The binder, a nanobody, covers a face of the target built mainly from strands, with loops along one edge. This surface is mixed: aromatic and greasy side chains lie among acidic and basic ones, so a good partner has to fill space and match charge at once. The target is a DUF4160 domain-containing protein from the Bacteroidota/Chlorobiota group. Structures and binding changes alike are a model's predictions; nothing here was measured. Residues in both chains are numbered sequentially, not by an antibody scheme.

Target sequence: MPTVFEILGYRFFFYSNESNEPIHVHVEKGDAEAKIWMNPILEQYAYGFKSRERKEIIKLAKENSDKIIKSWNEHFKK

Starting nanobody: QVQLQESGGGLEQPGGSLRLSCATSGVDFDDITMGWYRQAPGKQRELVATFTSGDEVAYADFVEGRFTISRDNAKNTVYLQMNGLRPEDTAVYYCHAINLKLRRGRRAEYWGQGTQVTVSS

Folding the sequences together gives this model.
Amino acid sequence: MPTVFEILGYRFFFYSNESNEPIHVHVEKGDAEAKIWMNPILEQYAYGFKSRERKEIIKLAKENSDKIIKSWNEHFKK
Amino acid sequence: QVQLQESGGGLEQPGGSLRLSCATSGVDFDDITMGWYRQAPGKQRELVATFTSGDEVAYADFVEGRFTISRDNAKNTVYLQMNGLRPEDTAVYYCHAINLKLRRGRRAEYWGQGTQVTVSS
Repeated sequence: MPTVFEILGYRFFFYSNESNEPIHVHVEKGDAEAKIWMNPILEQYAYGFKSRERKEIIKLAKENSDKIIKSWNEHFKK
Repeated sequence: QVQLQESGGGLEQPGGSLRLSCATSGVDFDDITMGWYRQAPGKQRELVATFTSGDEVAYADFVEGRFTISRDNAKNTVYLQMNGLRPEDTAVYYCHAINLKLRRGRRAEYWGQGTQVTVSS
């Protein structure tokens, strides 16, 4: 499960998903986990994160969207 | 076996309406969250509307208030009411489900076969 990046203790990563899913990224910190769609950027689910952390994760996804999308394409599109 | 069956697609004129349905079987409806996605030829699949964790609802910006997602727990069915249809809404619409009861690892996700929506000018 490749890490795309880690910022402020949040690990943004991919599972080994099939290419038919819309572009998304998973986020974890401790026991907390989330799934964020990238087109458009929105939270599918978030467990164990506080409201402040959920907002921060969305902000980071937006700020790093080019990196996430590039990494997705490199990992899943051949 | 979890199965998702979409229906309600068809041909409409601009400004028209359609209601899509997605019936589920093989899973406890209380254990999943569901959404609608679409894919036009040559484009990537994109979110239209989804229930999120905590039973909140999220819509893509392009929906612009025209579509409403809803569900009927007695029928194990999720709907997408589509109003104000435009030619750019032409796509195959897919139902999607995620099992939220799985705490660790990749959560089980399921996709339907899709229903065609065509909006002709």

In the starting model, the long CDR3 loop supplied most of the charged contacts. Binder R106 paired with target E21, R107 with E33, and E109 with K35. I98 and L100 added greasy contacts near target Q44, Y45 and Y47. CDR2 ran alongside target Q44, where F51 and S53 bonded through their backbones, and A58 rested on L42. Framework residues joined in too: Y37 and W111 lay against P22, and L47 against P40 and L42.

### Candidate 1: T50Q + G105L

T50, in CDR2, lightly touched target L42 and Q44. G105, in CDR3, lightly touched Y15 and E33. Both mutations put a larger side chain where a small one had been. Predicted affinity fell, and the working design stayed as it was. The model gave no reliable placement for the new residues, so the contacts don't explain the fall; crowding from the added bulk is one possibility.

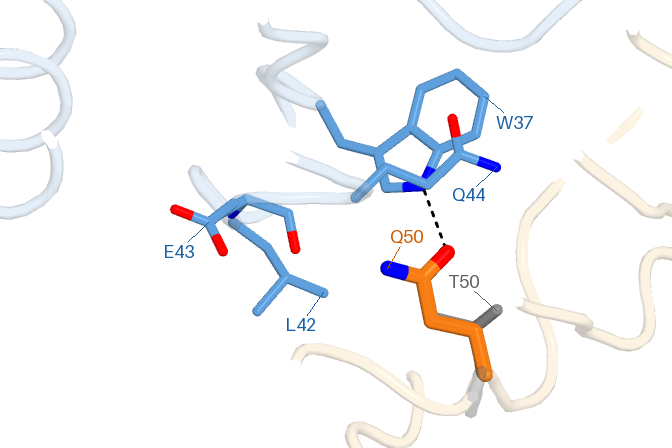
Close-up of T50Q, with the old side chain in gray, the new one in orange and target residues W37, L42, E43 and Q44 in blue. Here and below, any dashes link polar atoms that lie close in one sampled model; only those that persist from model to model count as bonds in the text.

### Candidate 2: R107L + E109H

Both mutations were in CDR3. R107 made a salt bridge with target E33 and lay against Y45 and Y47. E109 made a salt bridge with K35, although it also sat near the like-charged E21. The pair was predicted to impair binding badly and was dropped. Its pose was too uncertain to read new contacts from. E109H did remove a full negative charge facing K35, which is a plausible cost, but the two mutations can't be separated here.

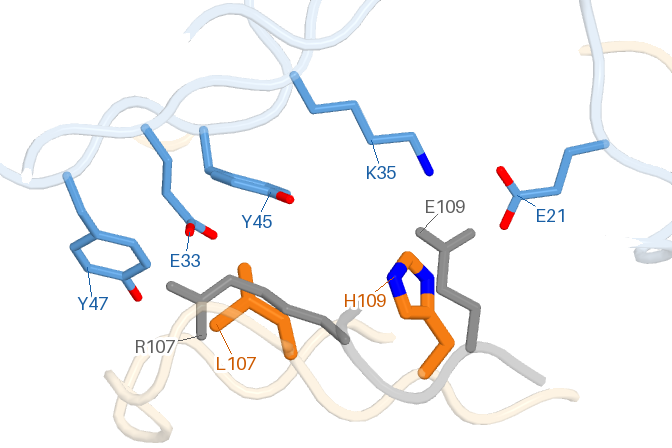
Close-up of R107L and E109H, with target residues E21, E33, K35, Y45 and Y47.

### Candidate 3: T50H + R107Y

T50 was again the light CDR2 contact with target L42 and Q44, and R107 the CDR3 arginine paired with E33 beside Y45 and Y47. This candidate came out far behind the working design in the prediction, which therefore did not change. No trustworthy contacts were modelled for either new side chain. Histidine is much bulkier than threonine and may have crowded position 50, but that remains a guess.

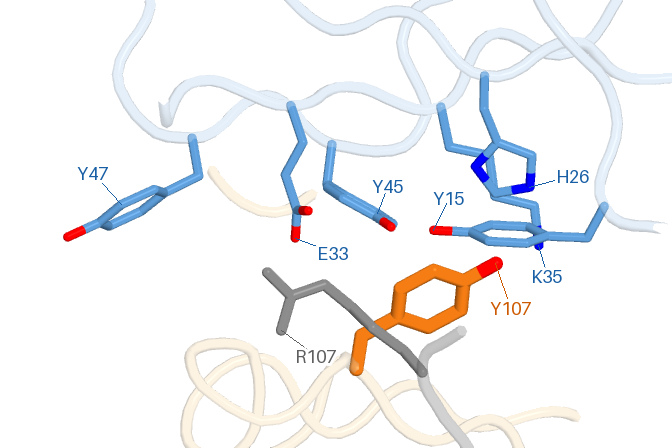
Close-up of R107Y, with target residues Y15, H26, E33, K35, Y45 and Y47.

### Candidate 4: H96I + R106I

H96, in CDR3, just brushed target W37. R106, farther along the same loop, lay on Y15 and made a salt bridge with E21. Predicted affinity dropped sharply, and neither mutation was kept. The new interface could not be placed with confidence. The likeliest reason is that isoleucine has no charge to offer E21, though H96I may have contributed.

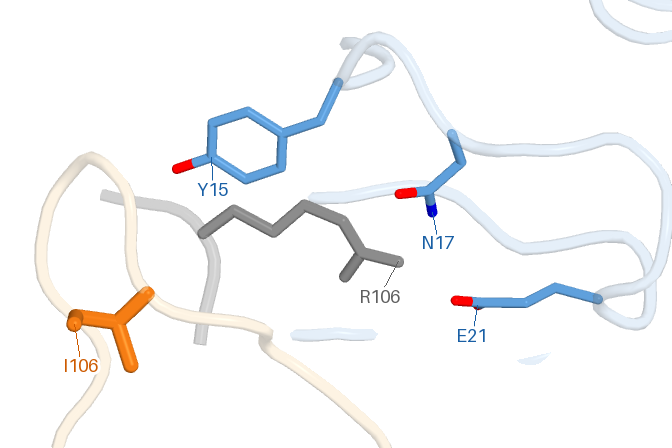
Close-up of R106I laid onto the earlier design's pose, with target residues Y15, N17 and E21.

### Candidate 5: T50S + R107E

T50S was a small trim at the light contact with target L42 and Q44. R107E reversed the charge of the residue that had paired with E33 and rested on Y45 and Y47. The candidate was predicted to impair binding, and the working design stood. Its contacts were not modelled reliably. Still, a glutamate at 107 would bring a second negative charge towards E33, and that repulsion probably hurt.

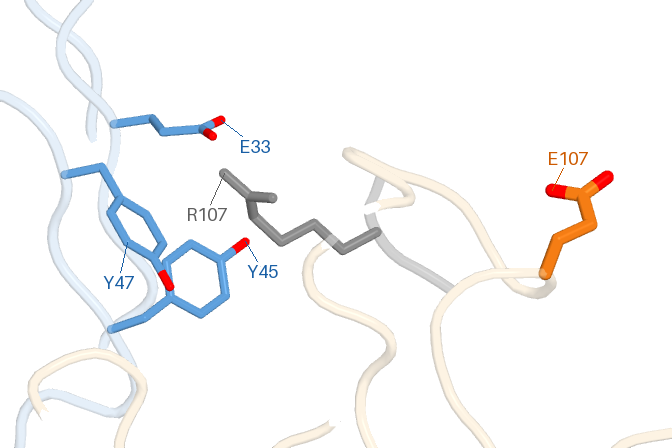
Close-up of R107E laid onto the earlier design's pose, with target residues E33, Y45 and Y47.

### Candidate 6: I98Y + R106G

I98, in CDR3, lay against target Q44 and Y45. R106 was the arginine that covered Y15 and paired with E21. I98Y added a larger, polar-tipped ring, while R106G removed a whole side chain. The result came out behind in the prediction and was set aside. No dependable pose was available, but glycine can neither cover Y15 nor answer E21's charge, which probably accounts for part of the loss.

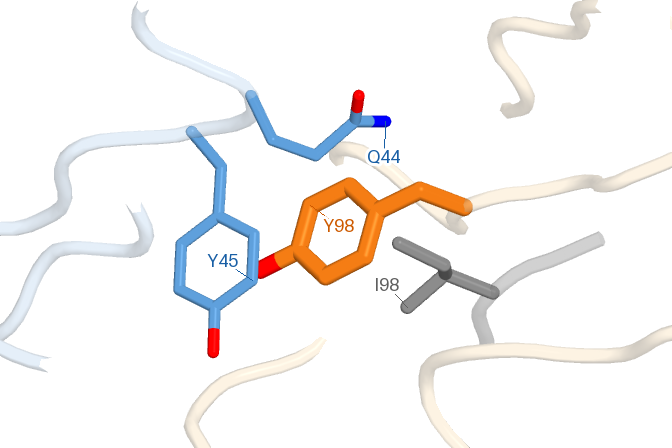
Close-up of I98Y, with target residues Q44 and Y45.

### Candidate 7: F51Y + R104K

F51, in CDR2, bonded through its backbone to target Q44. R104, in CDR3, had no steady contact with the target. Predicted affinity was essentially unchanged, so the mutations were not carried forward. Y51 kept the backbone bond, and K104 formed a new salt bridge with target D31. That extra pairing apparently added little, perhaps because a charged pair must also give up its contacts with water.

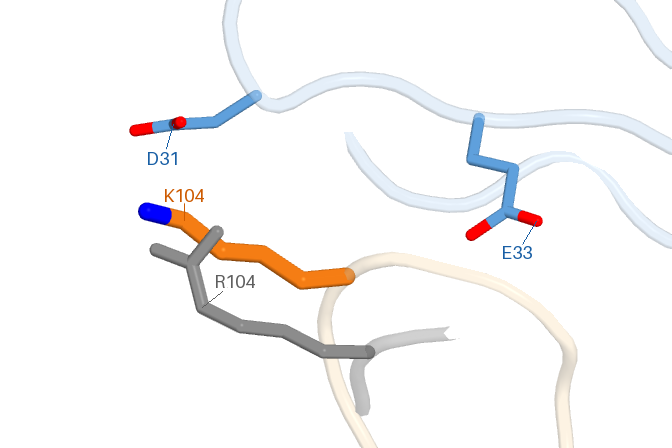
Close-up of R104K, with target residues D31 and E33.

### Candidate 8: G54R + R107L

G54, in CDR2, had no steady contact with the target. R107 still had its salt bridge with E33 and its packing on Y45 and Y47. Here the prediction improved greatly, and both mutations entered the working design. L107 kept the contact with the two tyrosines but gave up the salt bridge. The binder's new R54 lay along the target's own R54 despite their like charges, and E109 now also packed on K35. A greasy side chain probably suits the tyrosines well, but the contacts don't show how much each mutation contributed.

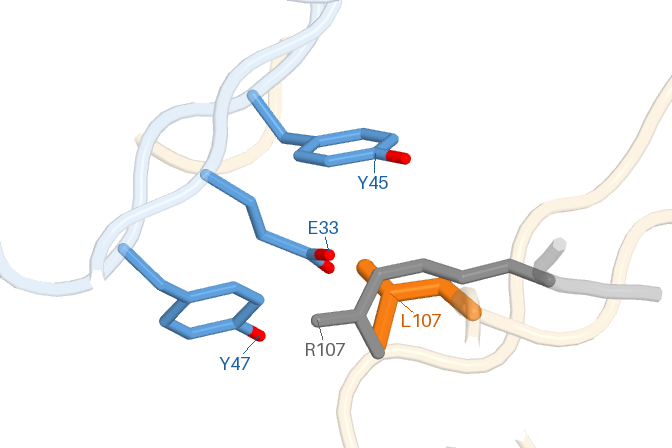
Close-up of R107L, with target residues E33, Y45 and Y47.

### Candidate 9: A58F + L100I

A58, in CDR2, rested on target L42, and L100, in CDR3, lightly touched Y47. Against the improved working design, predicted affinity fell, and the pair was rejected. F58 reached P40 as well as L42, while I100 kept its light touch on Y47. Elsewhere, however, L47 lost its packing on P40 and R103 lost a salt bridge with E33. Those losses may have outweighed what the larger ring gained.

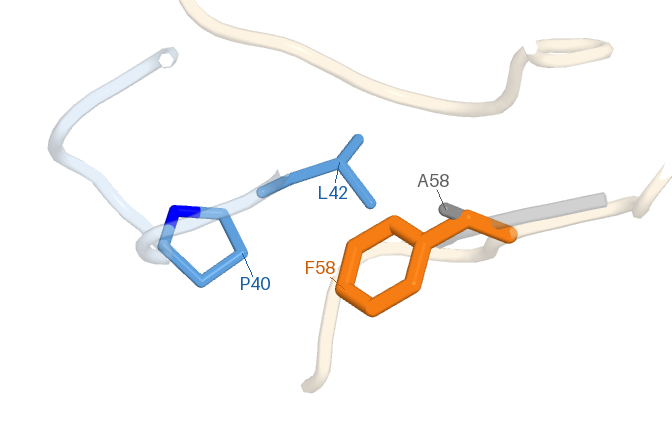
Close-up of A58F, with target residues P40 and L42.

### Candidate 10: L100I + R103K

L100 had its slight contact with target Y47, while R103, also in CDR3, packed on E33 and made a salt bridge with it. The candidate was predicted to impair binding, leaving the working design in place. I100 lost steady contact, and K103 only grazed Y47. Lysine keeps the positive charge, so the loss was not one of charge type; more likely, the shorter-reaching contact with E33 was not held. Framework R45 also lost a bond to the backbone of N20.

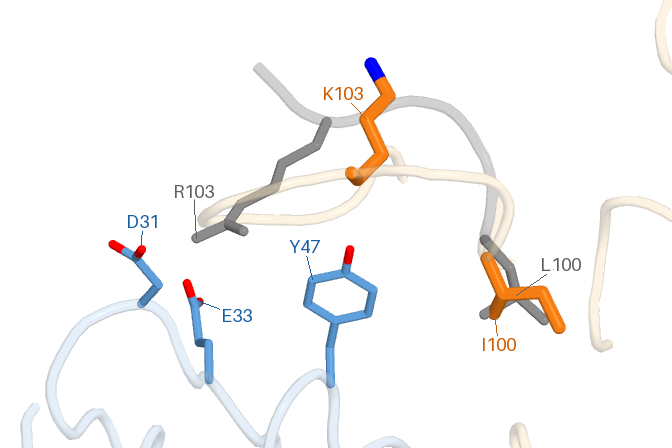
Close-up of R103K and L100I, with target residues D31, E33 and Y47.

### Candidate 11: T33L + A58F

T33, in CDR1, lightly touched target Q44. A58 was once more the small residue against L42. The combination came out behind in the prediction and was not adopted. L33 made only light contact with Q44 and Y45, and F58 again covered P40 and L42 while L47 lost P40. S53 and the binder's R54 even gained contacts with E43. The contacts therefore leave the fall largely unexplained.

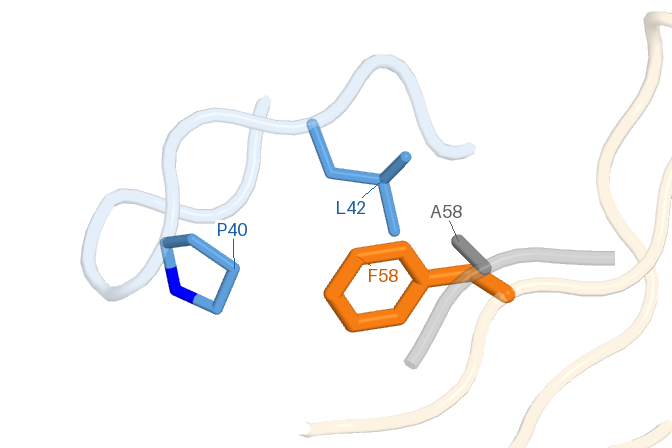
Close-up of A58F, with target residues P40 and L42.

### Candidate 12: T33S + T52S

T33 touched target Q44 lightly, and T52, in CDR2, lightly touched L42, E43 and Q44. Each mutation removed just one methyl group. Even so, predicted affinity fell steeply, and the working design was retained. S33 still met Q44, but S52 reached only E43. The backbone bond from F51 to Q44 and the salt bridge from R103 to E33 also disappeared. Missing methyls alone seem too small a change to account for such a drop.

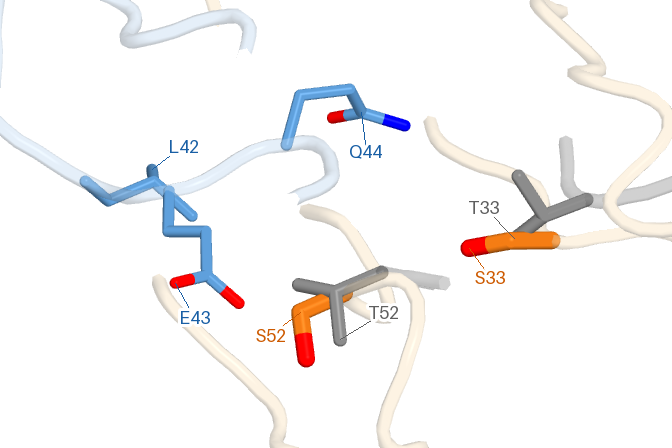
Close-up of T52S and T33S, with target residues L42, E43 and Q44.

### Candidate 13: Y59F + L107I

Y59, in CDR2, lightly touched target P40, and L107 packed on Y45 and Y47. Both mutations were conservative: one removed a hydroxyl, the other rearranged a greasy side chain of the same size. Binding was predicted to be impaired, so neither was kept. F59 still touched P40, but I107 packed on E33 and Y45 instead of covering both tyrosines. Isoleucine's different shape probably suits that spot less well.

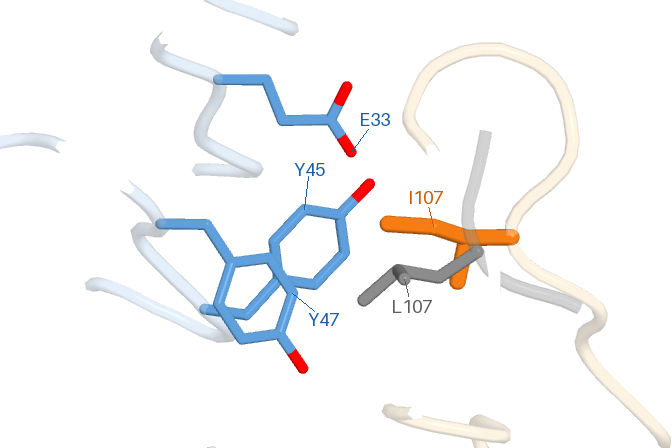
Close-up of L107I, with target residues E33, Y45 and Y47.

### Candidate 14: G105N + R106L

G105 lightly touched target Y15 and E33. In the working design, R106 lay on Y15, made a salt bridge with E18 and bonded to H26, though it also sat near the like-charged K35. The mutated version fell far behind in the prediction and was discarded. N105 had no steady contact, L106 only grazed N17, and L107 lost its packing on Y47. Losing the arginine's charge and polar contacts is the likely main cost.

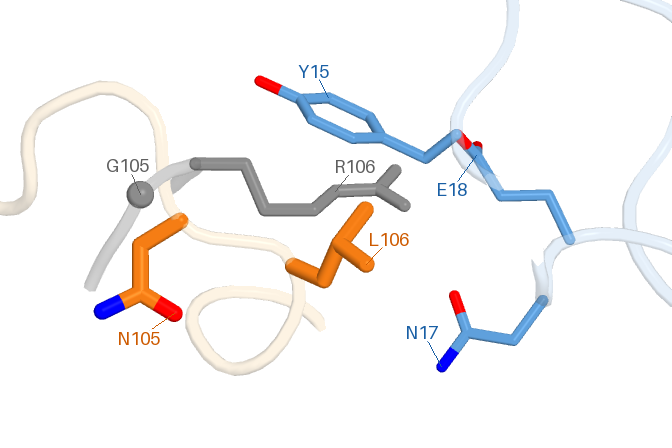
Close-up of R106L and G105N with the old binder laid onto the new pose, and target residues Y15, N17 and E18.

### Candidate 15: S53I + A58F

S53 bonded backbone to backbone with target Q44 and packed on Y45, while A58 sat against L42. Predicted affinity rose, and both mutations joined the working design. I53 packed on E43, F58 covered P40 and L42, and the whole pose shifted. Several CDR2 links to target Q44 were lost, as was the packing between the two R54 residues. In exchange, the binder's framework Q44 bonded to the backbone of E21, and R106 gained contacts with H26 and Y45. Greater greasy coverage may have helped, but the shift prevents crediting either mutation alone.

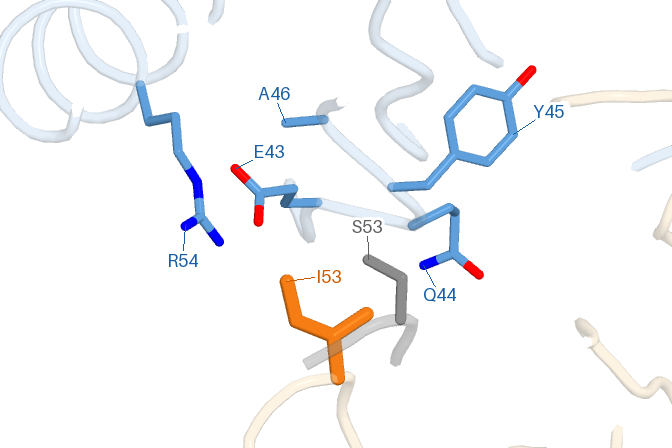
Close-up of S53I, with target residues E43, Q44, Y45, A46 and R54.

### Candidate 16: I53D + L100I

I53 packed on target E43, and L100 lightly touched Q44 and Y47. This candidate was predicted to impair binding severely, and the working design was left alone. D53 recovered the backbone pairing with Q44, packed on Y45 and bonded to the backbone of A46, but it also sat near E43. I100 lost steady contact. Repulsion between D53 and E43 is a likely cause, even with the bonds regained.

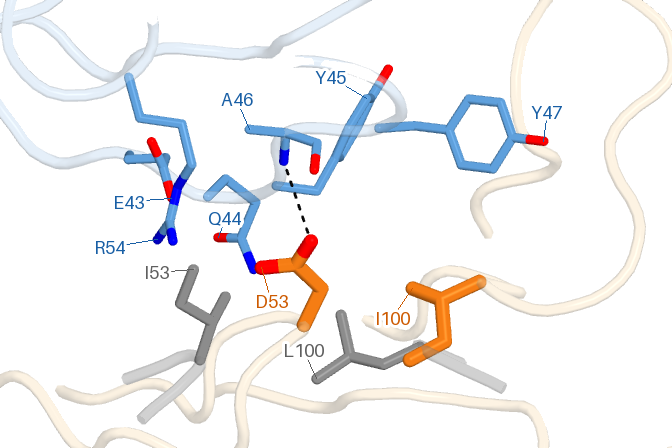
Close-up of I53D and L100I, with target residues E43, Q44, Y45, A46, Y47 and R54.

### The final design

The best design overall was therefore the one reached with candidate 15. It carries S53I, G54R, A58F and R107L, and its predicted affinity is far above the start's, with moderate confidence in the modelled interface.

Final design: QVQLQESGGGLEQPGGSLRLSCATSGVDFDDITMGWYRQAPGKQRELVATFTIRDEVFYADFVEGRFTISRDNAKNTVYLQMNGLRPEDTAVYYCHAINLKLRRGRLAEYWGQGTQVTVSS

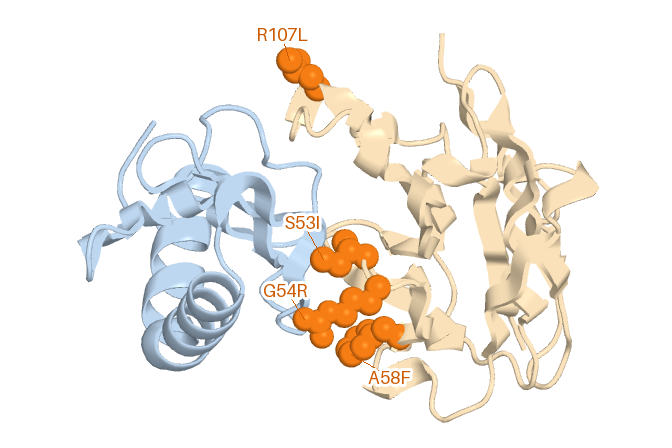
The whole final complex, with the target in pale blue, the binder in pale orange and the side chains that differ from the start as orange spheres.

### What this target wants from a binder

The predictions favor a CDR3 that combines charge with greasy contact. Position 106 seems to need arginine: isoleucine, glycine and leucine all accompanied losses, though always with a second mutation. E109 appears worth keeping opposite target K35, on the evidence of one paired test. R103 also looks better than lysine, with the same caution.

At 107, leucine beside Y45 and Y47 is favored, but only in the right company: it appeared in both a large gain and a large loss. Isoleucine did worse there, and glutamate risks repulsion from E33. L100 is best left alone, since every candidate with L100I fell behind, though never in isolation.

In CDR2, the predictions favor a greasy residue at 53 and not an acid facing E43. Phenylalanine at 58 can cover P40 and L42, but it helped only alongside S53I. Small residues at 33, 50 and 52 are sensitive, and no replacement tried there came out ahead. In the framework, Y37, R45, L47 and W111 hold the edge around P22 and P40; they were never mutated, so keeping them is the cautious choice.